The target is superoxide dismutase [Cu-Zn] from Bacillales.

Target sequence: MKKLLVVLLAMLIVGCANDESAPENEEAYEVSATQQDHAPLRPTAVAEVVNTNYDQIGEANFYQDSQGKTVVHTKVEGLKPEGFHGYHIHENGVCEVDAEEGPFMSAGGHFSLSDHDHGHHTGDLPSLYVNEDGTAQATFMLDQFTPEQLLENDVSLIIHEGRDNFANIPDRYQSSESDAPGADEETRSTGDSGDRIGCGVVVAPE

Starting nanobody, numbered sequentially along the chain: QVQLVESGGGLVQAGGSLRLSCAASGSVTSNSRMGWYRQAPGKQRELVAAIGSRGKIYYADSVKGRFTLSRDNAKNTVYLQMNSLKPEDTAVYYCNVLLRRSYWGQGTQVTVSS

Computed backbone of the complex, before any changes:
Amino acid sequence: MKKLLVVLLAMLIVGCANDESAPENEEAYEVSATQQDHAPLRPTAVAEVVNTNYDQIGEANFYQDSQGKTVVHTKVEGLKPEGFHGYHIHENGVCEVDAEEGPFMSAGGHFSLSDHDHGHHTGDLPSLYVNEDGTAQATFMLDQFTPEQLLENDVSLIIHEGRDNFANIPDRYQSSESDAPGADEETRSTGDSGDRIGCGVVVAPE
Amino acid sequence: QVQLVESGGGLVQAGGSLRLSCAASGSVTSNSRMGWYRQAPGKQRELVAAIGSRGKIYYADSVKGRFTLSRDNAKNTVYLQMNSLKPEDTAVYYCNVLLRRSYWGQGTQVTVSS
Repeated sequence: MKKLLVVLLAMLIVGCANDESAPENEEAYEVSATQQDHAPLRPTAVAEVVNTNYDQIGEANFYQDSQGKTVVHTKVEGLKPEGFHGYHIHENGVCEVDAEEGPFMSAGGHFSLSDHDHGHHTGDLPSLYVNEDGTAQATFMLDQFTPEQLLENDVSLIIHEGRDNFANIPDRYQSSESDAPGADEETRSTGDSGDRIGCGVVVAPE
Repeated sequence: QVQLVESGGGLVQAGGSLRLSCAASGSVTSNSRMGWYRQAPGKQRELVAAIGSRGKIYYADSVKGRFTLSRDNAKNTVYLQMNSLKPEDTAVYYCNVLLRRSYWGQGTQVTVSS
């Protein structure tokens, strides 16, 4: 009689242990998702992004992780068209819509920590994907720069209208502007990303 | 908070000069990005001049060679020396401080008569 009760108790314990973790985990996940913006993170640098009408369309936040790598979190809206957009740090900390050469052109070229290295730019970020509703949100982990280096160099963020080809042009192609196959000077400088549609000066947080 | 006190606007004949000043207080430091924007009636607000956190100065092409931006770090004040003024320079001039976001003064009117 006591051995049968122990077996029934063991079966009840096994049954209870069977399903107990999943509901709590899903509630924890739902609470975490609801509260993902709950604690203020302290970025080391920030940029408030404006469009070509000087409307604020969002922001980028620059963090440094425990290994000294840079984390860039970007959240913007009101962009077109849907798809990938070139996303770069530029050498001048200025967002001028009425610049003589066009919107945000006074931000200059792509930021680089070495004036003698033209092969790759420190400020060339992964492209930003713009959703059909005009929103974009992305997080990048990078090791090309620290947030402090951005602040020291007085730089800006630029979102471009077009795609960035990263100057990855095979030698089987040749520009009419070049005597050599592969990427020409403009492509190596700009990635052919087109017009500048968003700009933010990188500053220390408040 | 940030407080911006602008002064120095007014009426001037073409070819004349004005000096705008903007005194900043609150959380503004000598490393804060400061500058001047202007807005003429029916136009979009445009950059005139700005000084970056490292002291690099940017000018709109329309004012290069005529306007000079300077900063007095001891007073947290920026100055815009406006020379060779043209009727096209007529606008409300706004002081700007950029921290996480822009802070604006109330504006000072500059009117250049022909």

All structures and effects on binding described here are computed, and none has been measured.

The first mutant carries R54Q in the binder's CDR2, where Arg54 lies against target Glu152 and hydrogen-bonds to its backbone. The replacement is predicted to be beneficial and is carried forward. Gln54 still rests on Glu152 but lacks the hydrogen bond, which therefore seems dispensable. The contacts do not explain the gain.

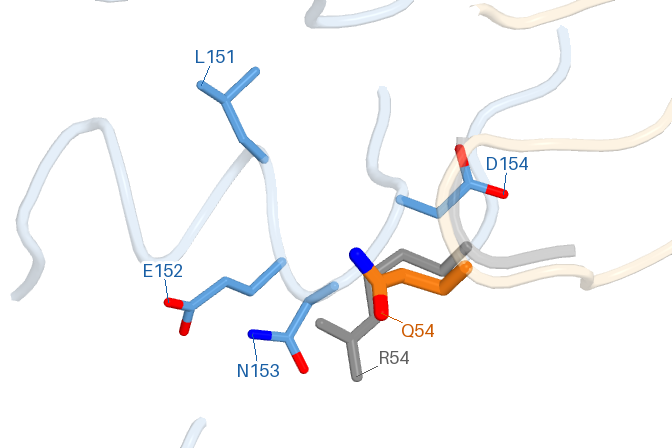
R54Q beside target Leu151 to Asp154, with the old side chain in gray, the new one in orange and target residues in blue. Dashes in these pictures mark polar contacts in a single prediction; the text goes by what most predictions agree on, which may be fewer bonds.

L98I+L99D+R100K changes three consecutive CDR3 residues. Leu98 contacts target Val201 and Val203, and Leu99 contacts target Glu206. Arg100 lies against target Val46 and Glu206, forms a salt bridge with Glu59 and hydrogen-bonds to Asn61. Relative to the best design so far, the combination is predicted to be strongly deleterious, and no reliable binding pose emerges. Aspartate may be repelled by Glu206, and lysine may not reproduce arginine's bonds, but these effects cannot be separated.

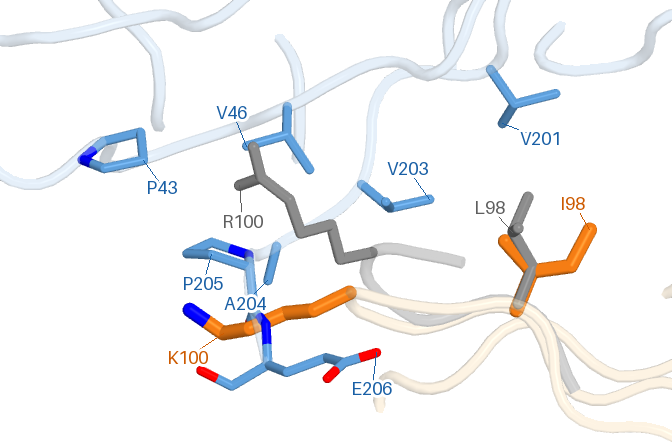
R100K and L98I laid onto the earlier pose, near target Val46, Val201, Val203 and Glu206.

In Q54S+K56F+L99F, the binder residues replaced are Gln54, which touches target Glu152, Lys56, which hydrogen-bonds to target Asn92, and Leu99, next to target Glu206. This mutant is also predicted to be strongly deleterious, leaving the nanobody's placement uncertain. A phenylalanine side chain cannot supply the hydrogen bond of Lys56, although either of the other replacements could be responsible.

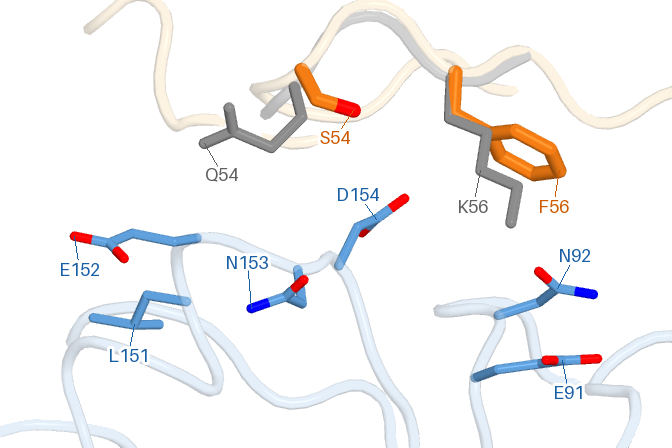
K56F and Q54S superimposed on the earlier pose, with target Glu91, Asn92, Glu152 and Asp154.

R33K exchanges one positive side chain for another in CDR1. In the best design so far, Arg33 hydrogen-bonds to the backbone of target Gly93, forms a salt bridge with Asp154 and leans on Val201. The replacement is predicted to be deleterious. Lys33 keeps both polar interactions but loses the Val201 contact, suggesting that arginine's longer reach and flat guanidinium group provide useful packing as well as charge.

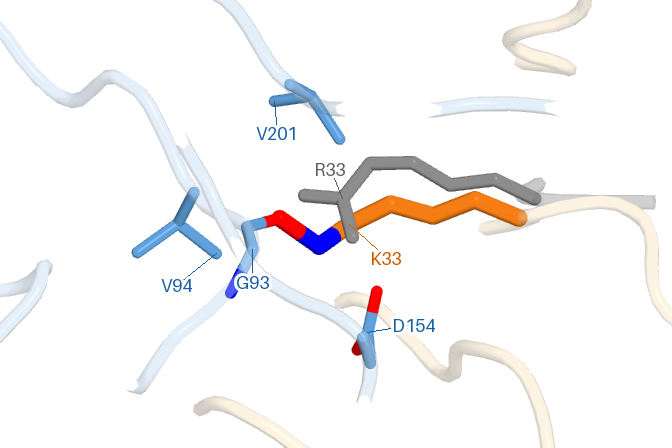
R33K among target Gly93, Val94, Asp154 and Val201.

R33L+L98K+L99W replaces the same arginine together with the binder leucines that cover target Val201, Val203 and Glu206. The predicted effect is strongly deleterious, with no dependable model of the complex. Leu33 cannot pair with target Asp154, and Lys98 would bring a charge beside two valines. Either could contribute, as could the bulk of Trp99.

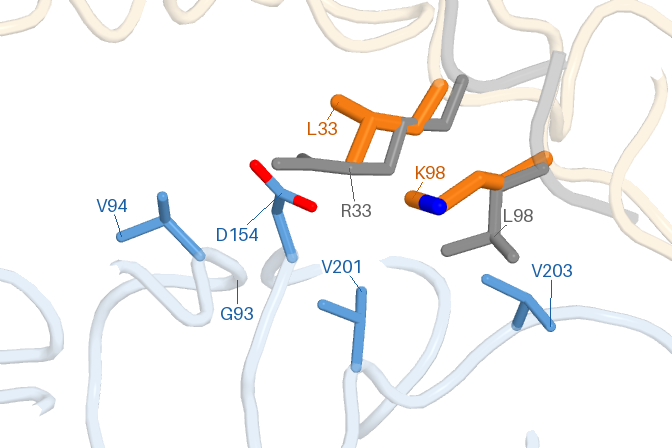
L98K and R33L laid onto the earlier pose, near target Gly93, Asp154, Val201 and Val203.

The next mutant is S53N+Y58N+R100Y. Binder Ser53 hydrogen-bonds to the backbone of target Leu151, and Arg100 engages target Glu59 and Asn61. Binder Tyr58 lies across target Asn92, Gly93, Val94 and Asp154, hydrogen-bonding to Asp154 and the Gly93 backbone. Together the replacements are predicted to be strongly deleterious, and the binding mode becomes uncertain. Removing well-connected side chains from CDR2 and CDR3 at once probably leaves too little to anchor the nanobody.

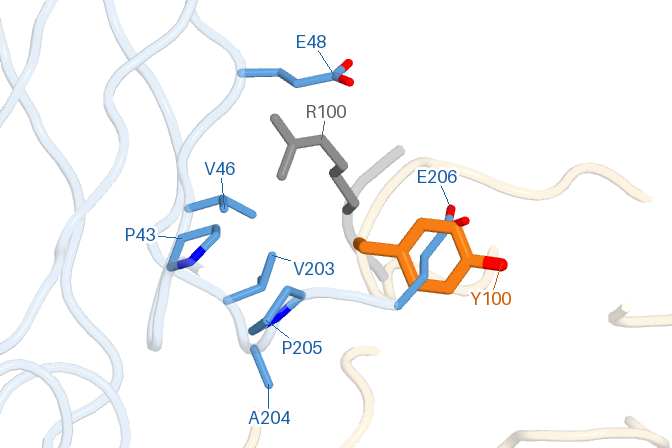
R100Y superimposed on the earlier pose, with target Val46, Glu48 and Val203 to Glu206.

G52S+Y58F+L99K alters binder Gly52, which only grazes target Asp154, along with Tyr58 on the target's Asn92 to Val94 loop and Leu99 beside target Glu206. This set is predicted to be strongly deleterious and yields no trustworthy pose. Phenylalanine retains the ring but lacks tyrosine's hydrogen-bonding hydroxyl, a plausible cost that this mutant does not isolate.

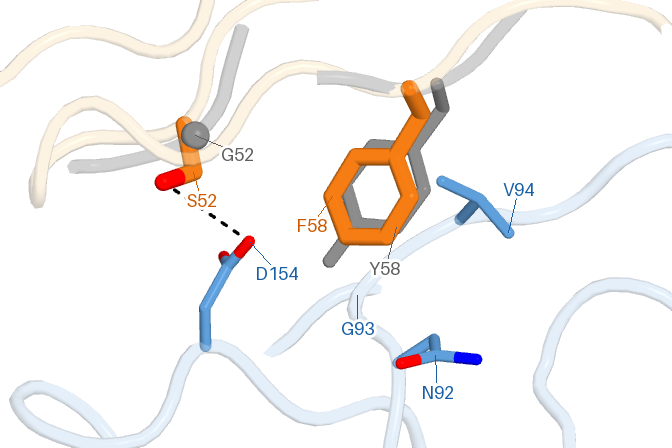
Y58F and G52S beside target Asn92, Gly93, Val94 and Asp154.

L99I replaces the CDR3 leucine that rests on target Glu206 with its isomer. The change is predicted to be strongly deleterious, and the nanobody can no longer be placed with confidence. Isoleucine branches closer to the backbone and might disturb the loop's conformation, but the Glu206 contact alone does not explain so large an effect.

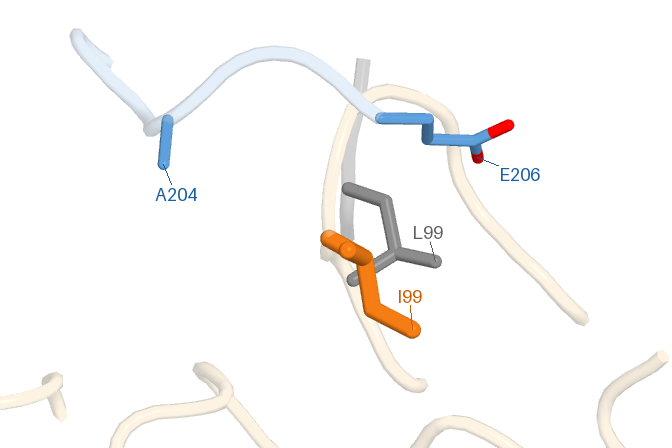
L99I next to target Ala204 and Glu206.

R33I+G52N+L98F involves binder Arg33, which links target Gly93, Asp154 and Val201, binder Gly52 at the edge of Asp154, and binder Leu98 on Val201 and Val203. The mutant is predicted to be strongly deleterious, without a well-defined complex. Isoleucine cannot make arginine's polar bonds, and the larger residues at 52 and 98 may add crowding.

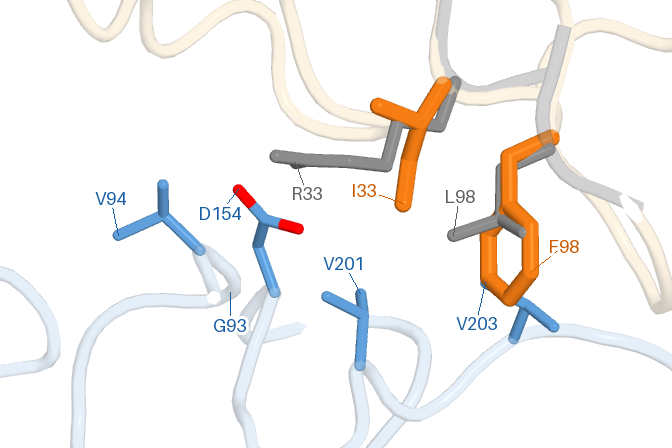
R33I and L98F laid onto the earlier pose, near target Gly93, Asp154, Val201 and Val203.

Y58T changes only the CDR2 tyrosine that spans target Asn92 to Val94 and bonds to Gly93 and Asp154. It is predicted to be strongly deleterious, and no reliable pose remains. Threonine also has a hydroxyl, but is probably too short to cover the loop or reach the same partners.

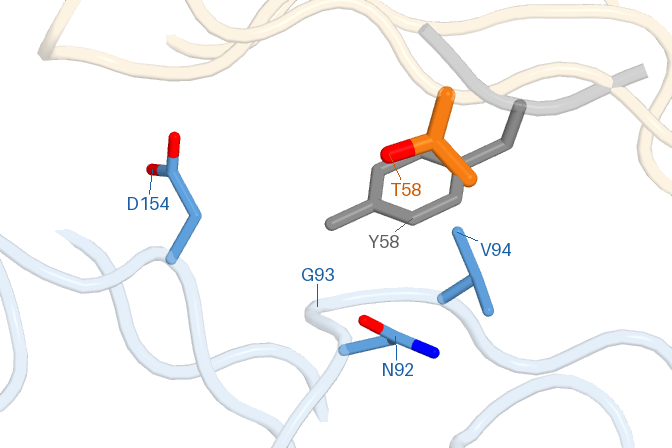
Y58T facing target Asn92, Gly93, Val94 and Asp154.

R100N isolates the CDR3 arginine that contacts target Val46, Glu59, Asn61 and Glu206. Here too the prediction is strongly deleterious, with the binding geometry unresolved. Asparagine is short and neutral, so the likely losses are the salt bridge to Glu59 and the reach needed to touch these residues together.

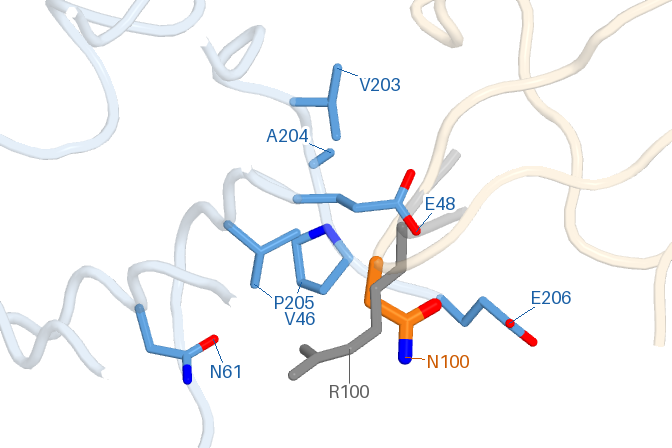
R100N with target Val46, Glu48, Asn61 and Glu206.

G52L adds a side chain in CDR2 where glycine makes only marginal contact with target Asp154. Leucine is predicted to be strongly deleterious and gives no credible bound arrangement. There may be little room here, and a hydrophobic group could obstruct the bonds that binder Arg33 and Tyr58 make with Asp154.

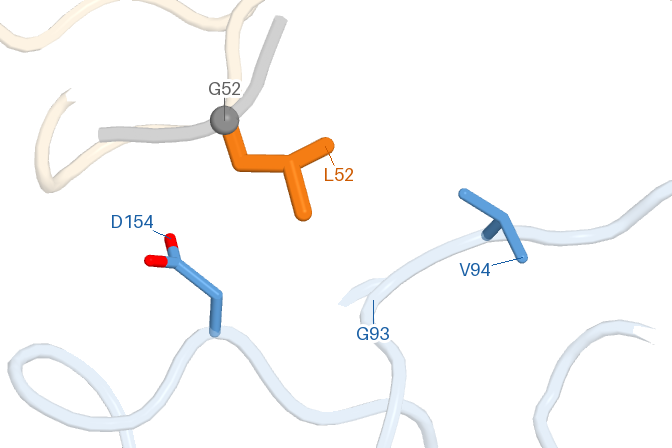
G52L near target Gly93, Val94 and Asp154.

L98Q puts a polar amide in place of the binder leucine lying on target Val201 and Val203. It is predicted to be beneficial and joins R54Q in the best design so far. Gln98 lightly brushes target Glu48 and Val203, while binder Arg33 gains a contact with Val203. Glutamine may suit this border between hydrophobic and acidic surface, or may let Arg33 settle more closely.

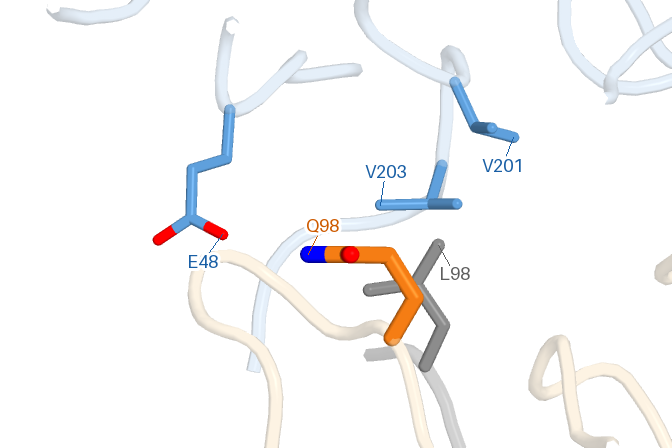
L98Q beside target Glu48, Val201 and Val203.

Y103T shortens a CDR3 tyrosine that both rests against target Glu206 and hydrogen-bonds to it. The mutant is predicted to be deleterious. Thr103 makes no persistent target contact, and binder Arg33 loses target Val203, although Arg100 gains target Pro205. The tyrosine's length probably helps hold the end of the target chain.

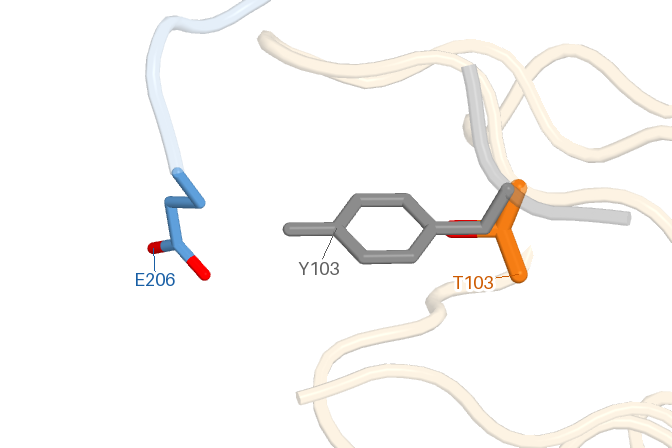
Y103T next to target Glu206.

N31L+Q54Y+L99Q changes one residue in each CDR. Asn31 has no stable target contact, Gln54 touches target Glu152, and Leu99 touches target Glu206. The combination is predicted to be beneficial, and all three replacements are kept. Leu31 skims target Ala204, Gln99 stays on Glu206, and Tyr54 lies against target Leu151 and Glu152 while hydrogen-bonding to Glu148.

Nearby, binder Leu47 gains target Val94, and Lys56 reaches target Asp154 and bonds to the Asn153 backbone. Binder Tyr58 loses target Gly93, and binder Glu46 no longer sits close to the like charge of target Asp98. The fuller contact of Tyr54 with the target helix is an attractive explanation, but no single replacement can be credited.

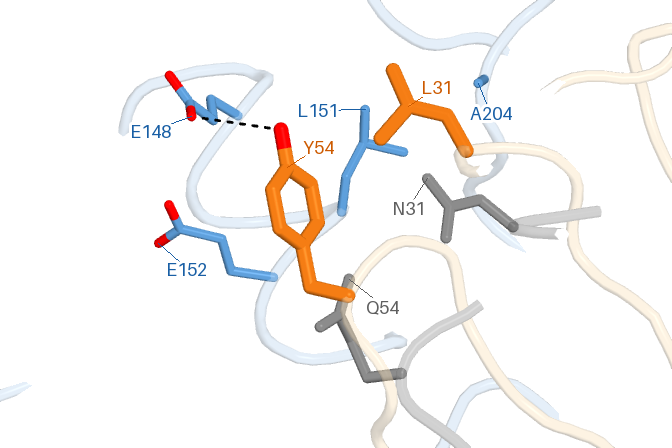
Q54Y and N31L with target Glu148, Leu151, Glu152 and Ala204.

R33F places an aromatic ring where binder Arg33 bonds to target Gly93 and Asp154 and covers Val201 and Val203. It is predicted to be strongly deleterious. Phe33 retains only Val201, and binder Tyr54 and Tyr58 lose their hydrogen bonds to target Glu148 and Glu96, respectively. Framework residues Tyr37 and Gln44 gain contacts with the target's own Tyr54 and Thr52, and binder Glu46 again approaches target Asp98. These scattered changes suggest that the nanobody shifts without arginine's polar anchoring.

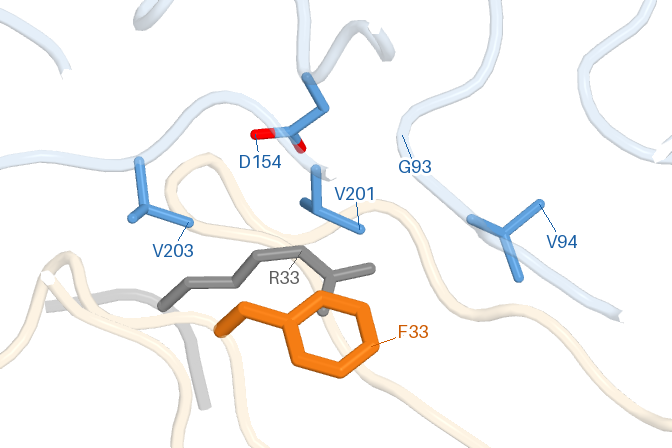
R33F among target Gly93, Asp154, Val201 and Val203.

Y54W enlarges the binder ring that sits on target Leu151 and Glu152 and hydrogen-bonds to Glu148. Tryptophan is predicted to be strongly deleterious, leaving no dependable pose. Aromatic character alone thus seems insufficient, perhaps because the indole is too broad or cannot place its donor where tyrosine places its hydroxyl.

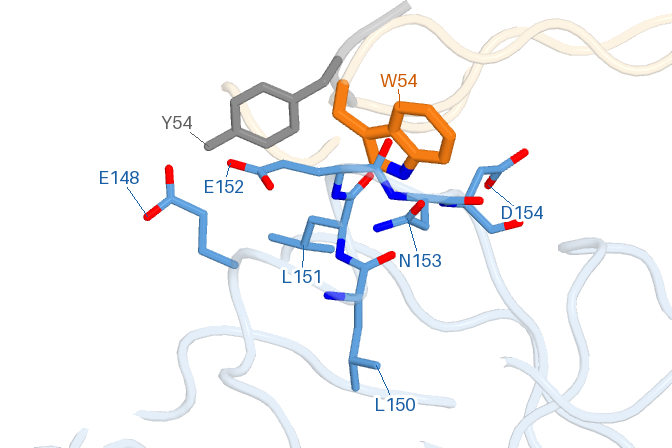
Y54W superimposed on the earlier pose, near target Glu148, Leu151 and Glu152.

Y54R restores the starting residue at the same binder position, where tyrosine engages target Glu148, Leu151 and Glu152. The reversion is predicted to be strongly deleterious, and the complex cannot be modelled with confidence. The nearby glutamates apparently do not make a positive charge useful here. This agrees in direction with R54Q, although the contacts do not explain why arginine allows a pose in the starting nanobody but not in this one.

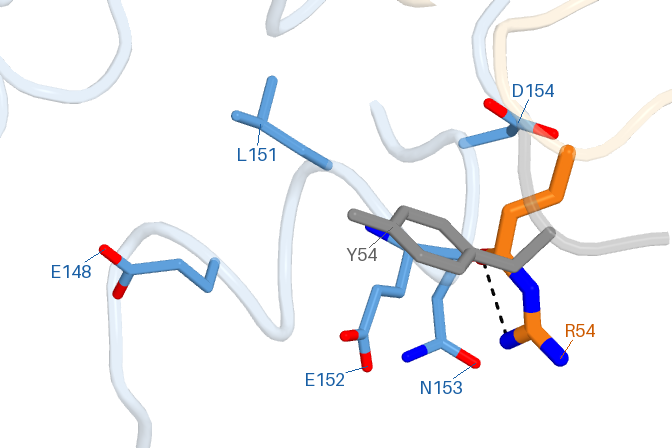
Y54R beside target Glu148, Leu151, Glu152 and Asp154.

The best design overall is N31L+R54Y+L98Q+L99Q. Relative to the start, these replacements are together predicted to be strongly beneficial, and the interface is modelled with confidence.

Final sequence: QVQLVESGGGLVQAGGSLRLSCAASGSVTSLSRMGWYRQAPGKQRELVAAIGSYGKIYYADSVKGRFTLSRDNAKNTVYLQMNSLKPEDTAVYYCNVQQRRSYWGQGTQVTVSS

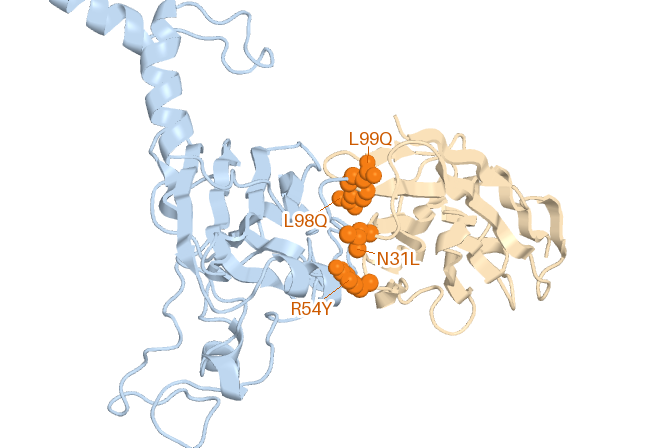
The final complex, with the target in pale blue, the binder in pale orange and side chains that differ from the start as orange spheres.

On this acidic surface with small hydrophobic patches, the predictions favor side chains that combine packing with a well-placed polar group. Two binder arginines are central: Arg33 joins target Gly93 and Asp154 to Val201 and Val203, while Arg100 engages target Val46, Glu59 and Asn61 and makes a backbone hydrogen bond with Pro205. Two binder tyrosines complement them, Tyr54 on the target helix at Glu148, Leu151 and Glu152, and Tyr58 on target Val94 with a hydrogen bond to Glu96. In supporting roles, the predictions favor glutamine at binder position 98 and tyrosine at 103, and accommodate leucine or glutamine at 99. Binder Lys56 bonds to the backbone of target Glu91 and Asn153, but is never varied alone.

The predictions disfavor replacing either arginine, even with lysine at 33, and shortening Tyr58 or Tyr103 to threonine. They also argue against a bulky residue in place of Gly52, isoleucine at 99, and tryptophan or arginine at 54. Positive charge appears to help only where the side chain's length and shape also fit the site.